# Shaping a minibinder for glycine cleavage system H protein

A tyrosine on a β-strand is the only aromatic residue at this site on the glycine cleavage system H protein of Pentapetalae, a group of flowering plants. Around it lie valines, short polar side chains and several acidic residues. The binder is a helical miniprotein of 68 residues. All structures and outcomes here come from computational prediction and assessment of the interface, not from measurement.

Target sequence: MALRLFASRAASRLGISLLPRSYATVVGDLKYTDSHEWVKVEGNSATIGITDHAQEHLGDVVYVELPEEGAAVSQGTAFGAVESVKASSDVNSPISGTVTEVNNEVGDSPGLVNSSPYEKGWIIKVDLSSSDELNSLMDADKYSKFCEEEDAKH

Starting binder: MSEEEKKEKWIKRMEKNIKLFVELVGEDNEDAAYLKKKFDDFLKTGKSEKEAKKFMRKLFRELRERLQ

Structure prediction before any mutation:
């Protein structure tokens, strides 16, 4: 009993890291929030979207609320929203800055958030006002562990 | 792009998003007719795109509650 349960739990925990199916993808060169946004910084420009984990838990996305170009965003403050058939989620900015670009393709085809969360499914690009804010964000390893702990509570 | 052209574009986007929801839940669904009517009524108010975003969030929340 105890040996079987222990082996099952150990394999399950390792399997979460190693199981290919249902495994949420985490991209190694991004920064992450505890509300499941990612940010990629290239120079002073930041691209923001929601993670594979977030889109998987939301289900089929039908609407993405986009901000205006030129709008200010603040770290931890919602700038938009993602609506699915089964759930709604605010999209919080990982960093502060000014919106320089809005992904109208995602507005027109919300399913890109599901099929391509890290590439075609980006939501906004931001001109950073402070690079220091990146220091408070999670890297891929910390985000993966955060997701495991969050999923274990459910 | 003129303000009127921008408004027409976001309206078409909202209509497309509503159609996608209907396709996912089923075209014969009474909620599809309800959704269409609520959106058409909203358009008659002449409210802005900002108010439309708020409306859409409330509309999708209501629809999810009805589908439970």
């Amino acid at each position: 009993m105890a040996l079987r349960l222990f082996a099952s739990r150990a394999a399950s925990r390792l399997g979460i890291s190693l199981l290919p199916r249902s495994y949420a993808t985490v991209v190694g060169d991004l920064k992450y929030t505890d509300s499941h946004e990612w940010v990629k910084v290239e120079g002073n420009s930041a691209t923001i979207g929601i993670t594979d984990h977030a889109q998987e838990h939301l289900g089929d996305v039908v609407y993405v609320e986009l901000p205006e170009e030129g709008a200010a965003v603040s770290q931890g403050t919602a700038f938009g929203a993602v609506e699915s058939v089964k759930a709604s989620s605010d999209v919080n900015s990982p960093i502060s800055g000014t919106v320089t670009e809005v992904n109208n393709e995602v507005g027109d085809s919300p399913g890109l958030v599901n099929s391509s969360p890290y590439e075609k499914g980006w939501i906004i690009k931001v001109d950073l006002s402070s690079s220091d804010e990146l220091n408070s964000l999670m890297d891929a390893d910390k985000y993966s562990k955060f997701c495991e702990e969050e999923d274990a509570k459910h | 792009m003129s303000e009127e052209e921008k408004k027409e574009k976001w309206i078409k986007r909202m209509e497309k998003n509503i159609k996608l929801f209907v396709e996912l839940v089923g075209e014969d669904n009474e909620d599809a007719a309800y959704l269409k009517k609520k959106f058409d009524d909203f358009l008659k108010t002449g409210k802005s795109e900002k108010e439309a975003k708020k409306f859409m969030r409330k509309l999708f929340r209501e629809l999810r509650e009805r589908l439970q």

The binder meets the target with helices 1 and 3. Each step makes one or more replacements in the best design so far and is compared with that design.

## 1. Arg13Leu

Arg13, on binder helix 1, forms a salt bridge with target Asp108, hydrogen-bonds to Asn104 and rests against Gly107. With leucine here, predicted binding is far weaker, and the replacement is dropped. The variant has no reliable placement on the target. Leucine offers neither a charge nor a side-chain hydrogen bond, so it probably cannot satisfy this polar patch.

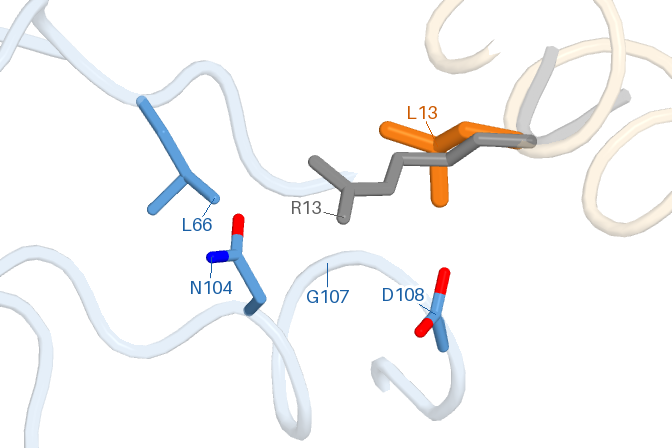
Arg13Leu laid onto the earlier pose near target Asn104, Gly107 and Asp108, with the old side chain gray, the new one orange and target residues blue. Throughout, dashed lines are the polar contacts of just the one model drawn; some don't hold up in repeat predictions, and the text doesn't count them.

## 2. Asn17Gln

One turn along, binder Asn17 hydrogen-bonds to the backbone of target Val62 and lies against Tyr63. Glutamine is expected to reduce affinity sharply and is not kept. How this variant would sit is uncertain. The amide survives, but an extra methylene may carry it past a backbone partner that has little freedom to follow.

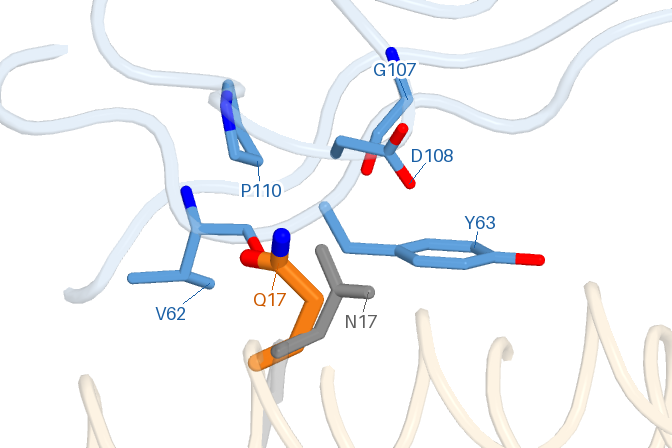
Asn17Gln laid onto the earlier pose, with target Val62, Tyr63 and Asp108.

## 3. Arg64Met

Arg64, on binder helix 3, makes a salt bridge with target Glu83 and hydrogen-bonds to the backbone of Ser84 and Ala87. It also lies along the target loop from Val85 toward Ser88. The methionine variant is expected to be a much weaker binder, so arginine stays. No dependable pose emerges. Methionine is long and flexible too, which suggests that the missing ingredient is the charged, hydrogen-bonding tip.

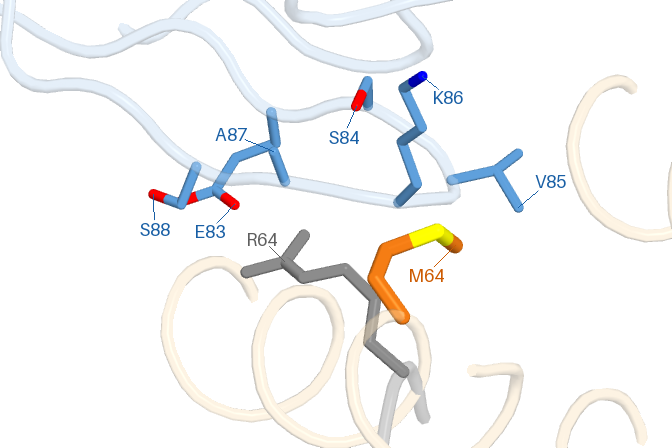
Arg64Met laid onto the earlier pose, with target residues Glu83 through Ser88.

## 4. Arg64Trp

Binder Arg64, paired with target Glu83 and bonded to the nearby backbone, now gives way to tryptophan. The modelled interface deteriorates greatly, and the variant is set aside. Its position on the target is again unresolved. A rigid, uncharged indole probably fits poorly where a carboxylate and backbone carbonyls call for a flexible cation.

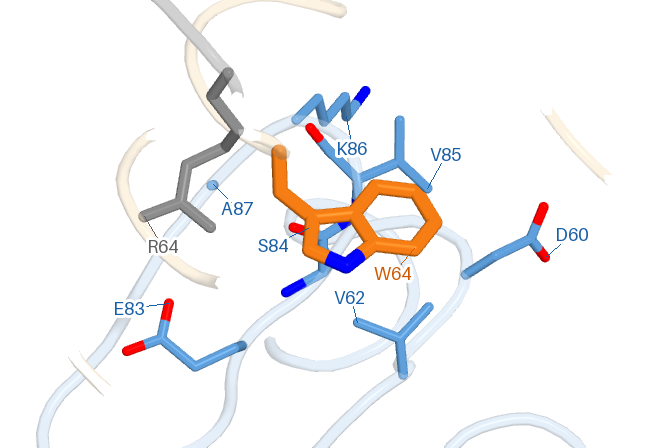
Arg64Trp laid onto the earlier pose, with target Val62 and Glu83 through Ala87.

## 5. Trp10Met

Trp10, early in binder helix 1, has no consistent contact with the target. With methionine, the design is predicted to bind much more tightly and becomes the best design so far. Met10 makes no lasting contact either, so direct interactions do not explain the gain. Removing a bulky ring may let the helices settle more favorably, though that is conjecture.

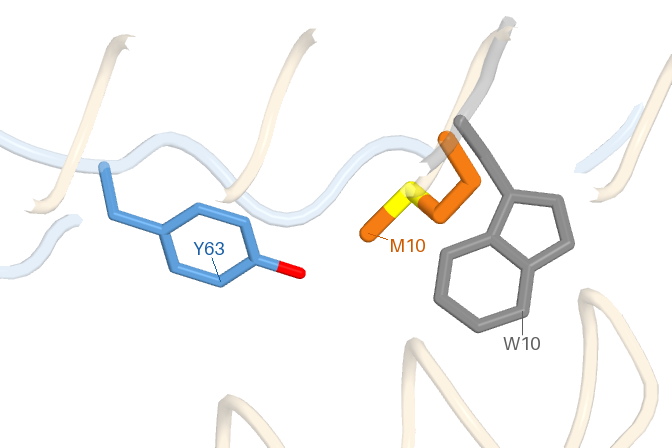
Trp10Met, with target Tyr63.

## 6. Lys16Pro

In the design carrying Met10, binder Lys16 only grazes target Asp108. Proline is expected to reduce affinity greatly and is discarded. The variant cannot be placed with any certainty. So light a contact is unlikely to account for the loss. More probably, proline, which lacks a backbone NH, distorts helix 1 right between the binder's Arg13 and Asn17.

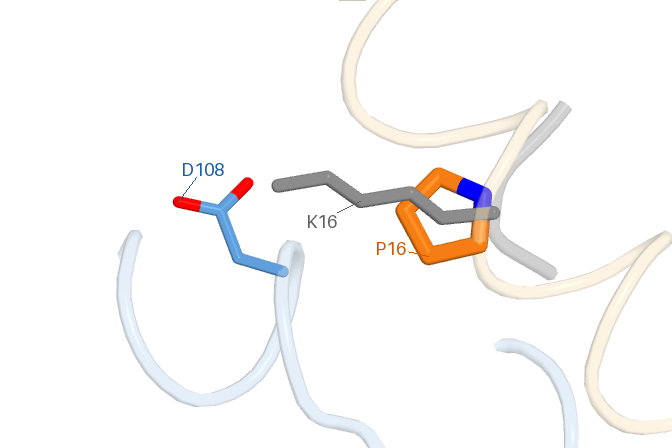
Lys16Pro, with target Asp108.

## 7. Asp31Arg

Asp31 belongs to binder helix 2 and makes no regular contact with the target. With arginine, predicted binding is stronger, and Arg31 joins Met10 in the best design so far. The new side chain has no persistent partner on the target, so the contacts leave the result unexplained. Turning a negative charge positive could help at long range near an acidic surface.

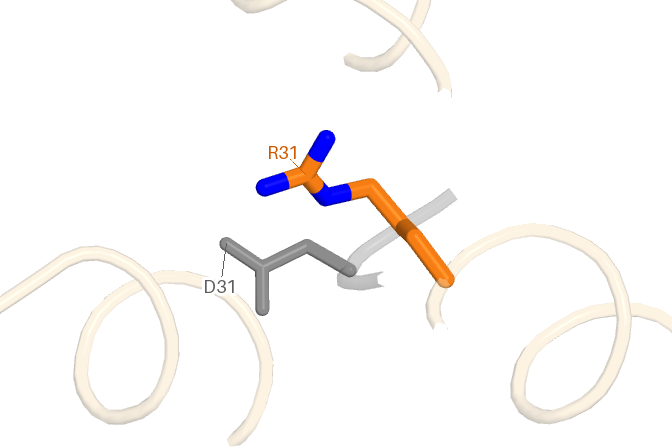
Asp31Arg, with the old binder laid onto the new pose and no target residue close enough to draw.

## 8. Arg64Gln

Binder Arg64 currently pairs with target Glu83, hydrogen-bonds to the Ser84 backbone and touches Val85, Lys86 and Ala87. The glutamine variant is expected to be a weaker binder and is not carried forward.

Gln64 hydrogen-bonds to the backbone of target Ser84 and Ala87, but the salt bridge and the Val85 contact are gone. Elsewhere, binder Met10 reaches target Tyr63, Asn17 touches Val62 and Arg31 bonds to the Val85 backbone, while binder Lys16 loses a hydrogen bond to Asp108 and Lys53 leaves Glu65. A neutral amide appears able to serve the loop backbone without making up for the lost charge.

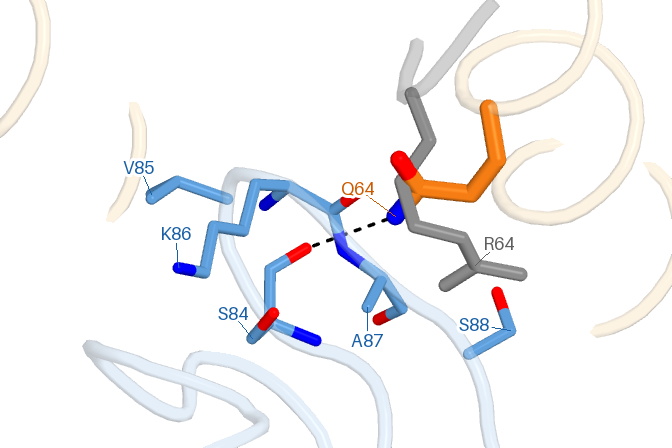
Arg64Gln, with the old binder laid onto the new pose and target Ser84 through Ser88 drawn.

## 9. Leu20Met + Leu24Met + Phe60Met

These binder residues supply much of the hydrophobic contact. Leu20 touches target Val62 and Pro110, Leu24 touches Asp60 and Val85, and Phe60 covers Val62, Tyr63 and Glu83. With methionine at all three, the modelled interface deteriorates markedly, and the set is rejected.

Met20 keeps target Pro110 but loses Val62, Met24 adds Val62, and Met60 no longer reaches Tyr63. Flexible, unbranched chains may define this surface less well than leucines and a ring, although the loss cannot be assigned to any single replacement.

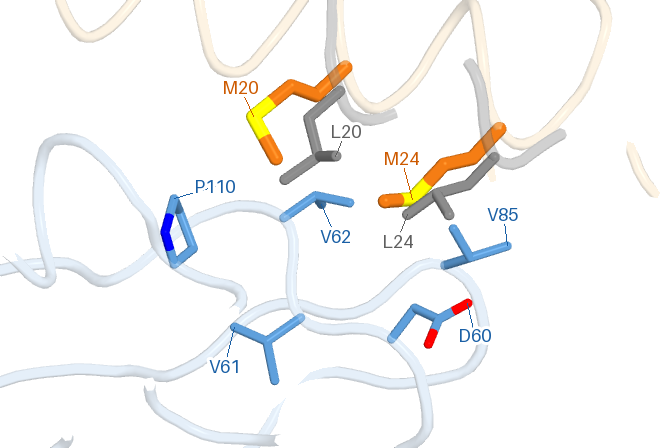
Leu20Met and Leu24Met, with target Asp60, Val62, Val85 and Pro110.

## 10. Val25Thr + Leu35Ala + Gly46Pro

Binder Val25, on helix 1, rests against target Val85. Leu35 in helix 2 and Gly46 in a loop have no stable contact with the target. Together the replacements are expected to enhance affinity, and all three enter the best design so far.

Thr25, similar in shape to valine, still touches target Val85, while Ala35 and Pro46 stay out of the interface. Proline might stiffen the loop and alanine might adjust how the helices pack, but the contacts offer no explanation, and the credit belongs to the group.

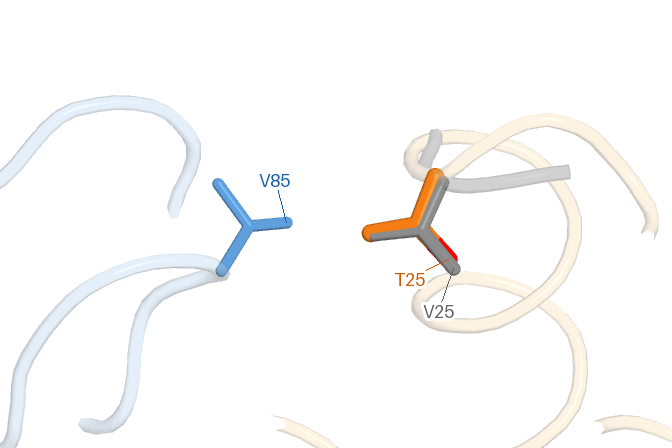
Val25Thr, with target Val85.

## 11. Phe60Leu

Binder Phe60, on helix 3, lies across target Val62, Tyr63 and Glu83. With leucine, predicted binding is about the same, so phenylalanine remains.

Leu60 touches the same residues. Binder Arg57 trades its salt bridge with target Glu65 for one with Glu83 and also reaches Ala81 and Ser88. Binder Asn17 loses its hydrogen bond to Val62, and Leu20 slips off Pro110. These shifts seem to balance, suggesting that position 60 can cover the patch without being aromatic.

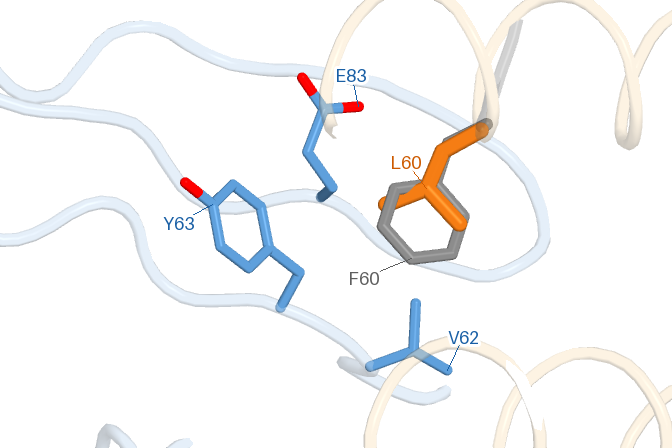
Phe60Leu, with target Val62, Tyr63 and Glu83.

## 12. Glu49Lys

Glu49, on binder helix 3, sits against target Glu68, bringing like charges together. Lysine is expected to leave affinity essentially unchanged and is not adopted. Lys49 does form a salt bridge with Glu68. At the edge of an interface, water may screen both repulsion and attraction enough that neither counts for much.

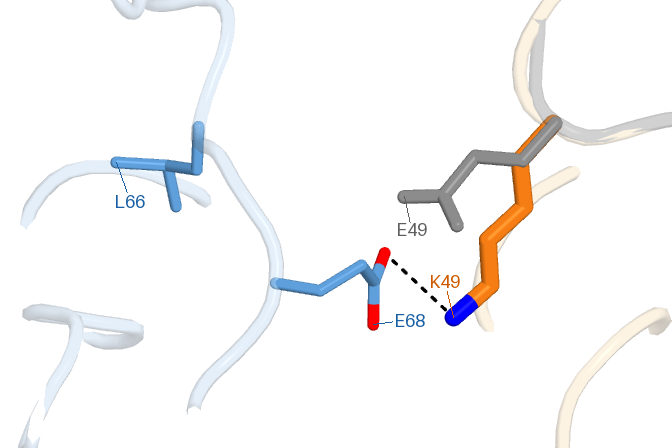
Glu49Lys, with target Leu66 and Glu68.

## 13. Lys16Arg

Binder Lys16 now hydrogen-bonds to the backbone of target Asp108. The arginine variant is predicted to bind about as tightly, and lysine stays. Arg16 preserves that bond and adds a salt bridge with Asp108. The addition may be worth little because binder Arg13 already pairs with that carboxylate. Unlike proline, both lysine and arginine are comfortable in a helix.

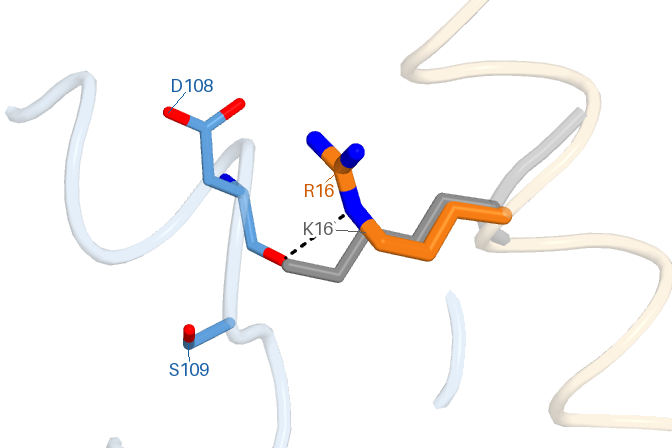
Lys16Arg, with target Asp108 and Ser109.

## 14. Lys58Gln

Lys58 is on binder helix 3 but does not consistently reach the target. With glutamine the modelled interface is about as good as before, and the best design so far is unchanged. Gln58 also stays clear of the target, and binder Leu20 loses touch with Pro110. Neither that contact nor the charge at position 58 appears to matter much.

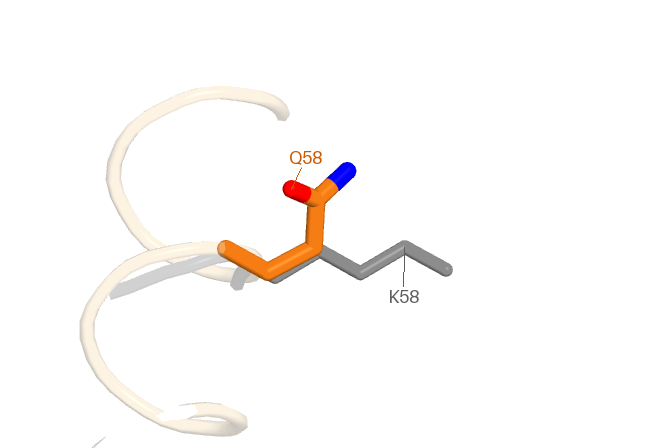
Lys58Gln, with no target residue near enough to be shown.

## 15. Asn17Thr

Binder Asn17 still hydrogen-bonds to the backbone of target Val62 and leans on Tyr63. With threonine the design is predicted to bind far more weakly, so asparagine is retained.

Thr17 touches target Val62 and Tyr63 but makes no hydrogen bond. Binder Arg13 exchanges its bond to Asn104 for one to the Gly107 backbone, and Leu20 leaves Pro110. Taken with the glutamine result, this suggests that asparagine's particular reach and shape suit the position. The hydrogen bond may not be the whole story, since it also disappears in step 11 at no evident cost.

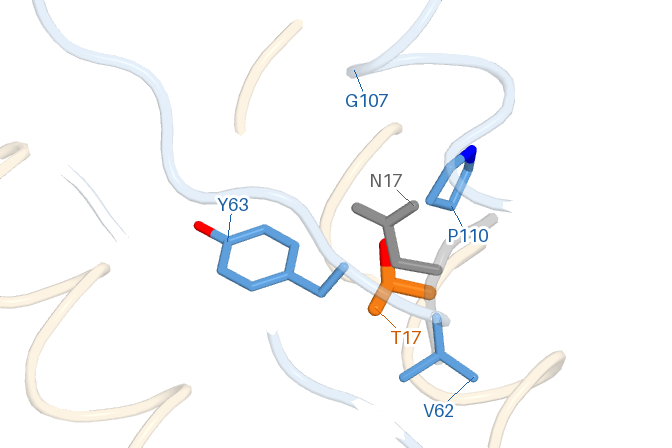
Asn17Thr, with target Val62, Tyr63, Gly107 and Pro110.

## 16. Asp28His + Lys54Arg + Phe60Leu

Binder Asp28, in a loop, and Lys54, on helix 3, have no lasting target partners, while Phe60 covers target Val62, Tyr63 and Glu83. Predicted binding for the combination is roughly unchanged, and none of it is kept.

His28 and Arg54 remain out of contact, and Leu60 covers the same patch. Binder Arg57 again moves from target Glu65 toward Glu83, Ala81 and Ser88, and Leu20 loses Pro110. This resembles Phe60Leu alone, so the other two replacements seem to add little.

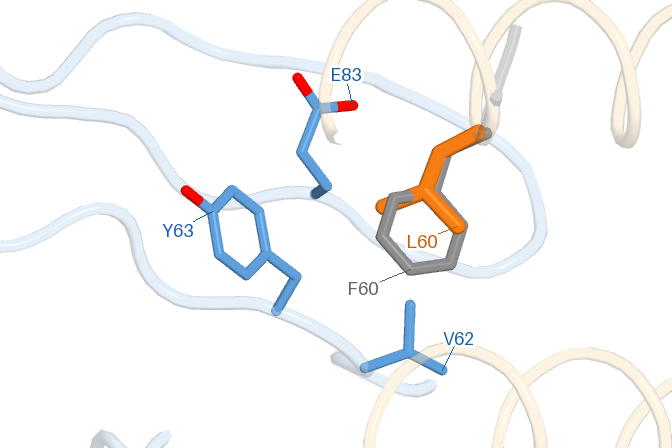
Phe60Leu, with target Val62, Tyr63 and Glu83.

## 17. Arg64Lys

Binder Arg64 holds its salt bridge with target Glu83, bonds to the backbone of Ser84 and Ala87, and lies along Val85 to Ala87. Lysine is expected to give much the same affinity, and arginine stays in place. Lys64 reproduces all these interactions, although binder Leu20 loses Pro110. The site appears to need a positive charge on a long, flexible arm, which either residue provides.

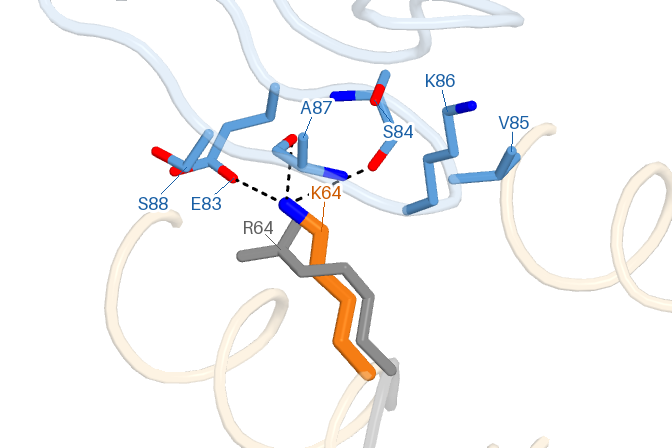
Arg64Lys, with target Glu83 through Ser88.

## 18. Arg64Ser

Serine now takes the place of binder Arg64, the partner of target Glu83 and of the Ser84 and Ala87 backbone. Predicted binding is weaker, and the replacement is not kept.

Ser64 touches only target Lys86 and Ala87, with no salt bridge or hydrogen bonds. Binder Arg57 picks up Glu83 and Ala81, and Arg31 bonds to the Val85 backbone, which may cushion the loss. Serine and glutamine cost less than methionine and tryptophan did, but those were tried in the starting design, so the comparison is imperfect.

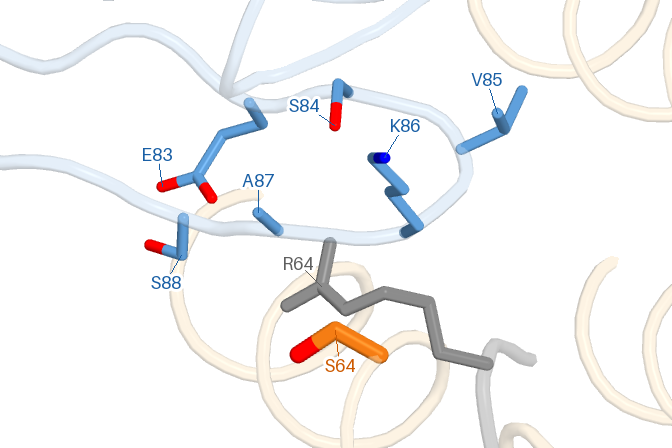
Arg64Ser, with target Glu83 through Ser88.

## The resulting design

The best design overall comes from step 10 and carries Trp10Met + Val25Thr + Asp31Arg + Leu35Ala + Gly46Pro. It is predicted to bind much more tightly than the starting design, and its interface is modelled with confidence. Of the replaced residues, only Thr25 consistently touches the target.

Final binder: MSEEEKKEKMIKRMEKNIKLFVELTGEDNERAAYAKKKFDDFLKTPKSEKEAKKFMRKLFRELRERLQ

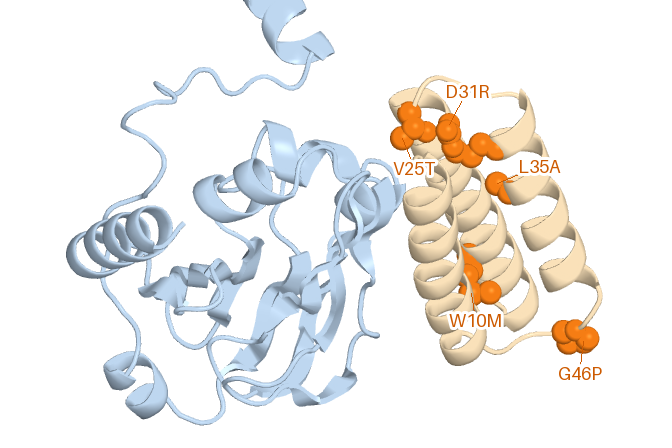
The final complex, with the target pale blue, the binder pale orange and side chains that differ from the start as orange spheres.

## What this target wants from a binder

The predictions favor a hydrophobic center with well-placed polar anchors. At binder position 64 they favor arginine or lysine, reaching target Glu83 and the backbone of Ser84 and Ala87. Position 17 prefers asparagine beside target Val62 and Tyr63, and position 13 prefers arginine over leucine against Asn104 and Asp108.

In the center, binder Leu20, Phe21, Leu24, Met56 and Phe60 cover target Val62, Tyr63 and Val85, with leucine an acceptable alternative at 60. Binder Lys53 and Arg57 meet target Glu65, and Arg57 also pairs with Asp90. Positions 21, 53, 56 and 57 are never varied, so their preferences remain open.

The predictions disfavor uncharged residues at binder position 64, glutamine or threonine at 17, proline at 16, and methionine at 20, 24 and 60 together. Extra salt bridges from 16 or 49 bring no expected gain. With the anchors intact, the predictions favor changes largely outside direct contact: methionine at 10, arginine at 31, and Thr25, Ala35 and Pro46 as a set.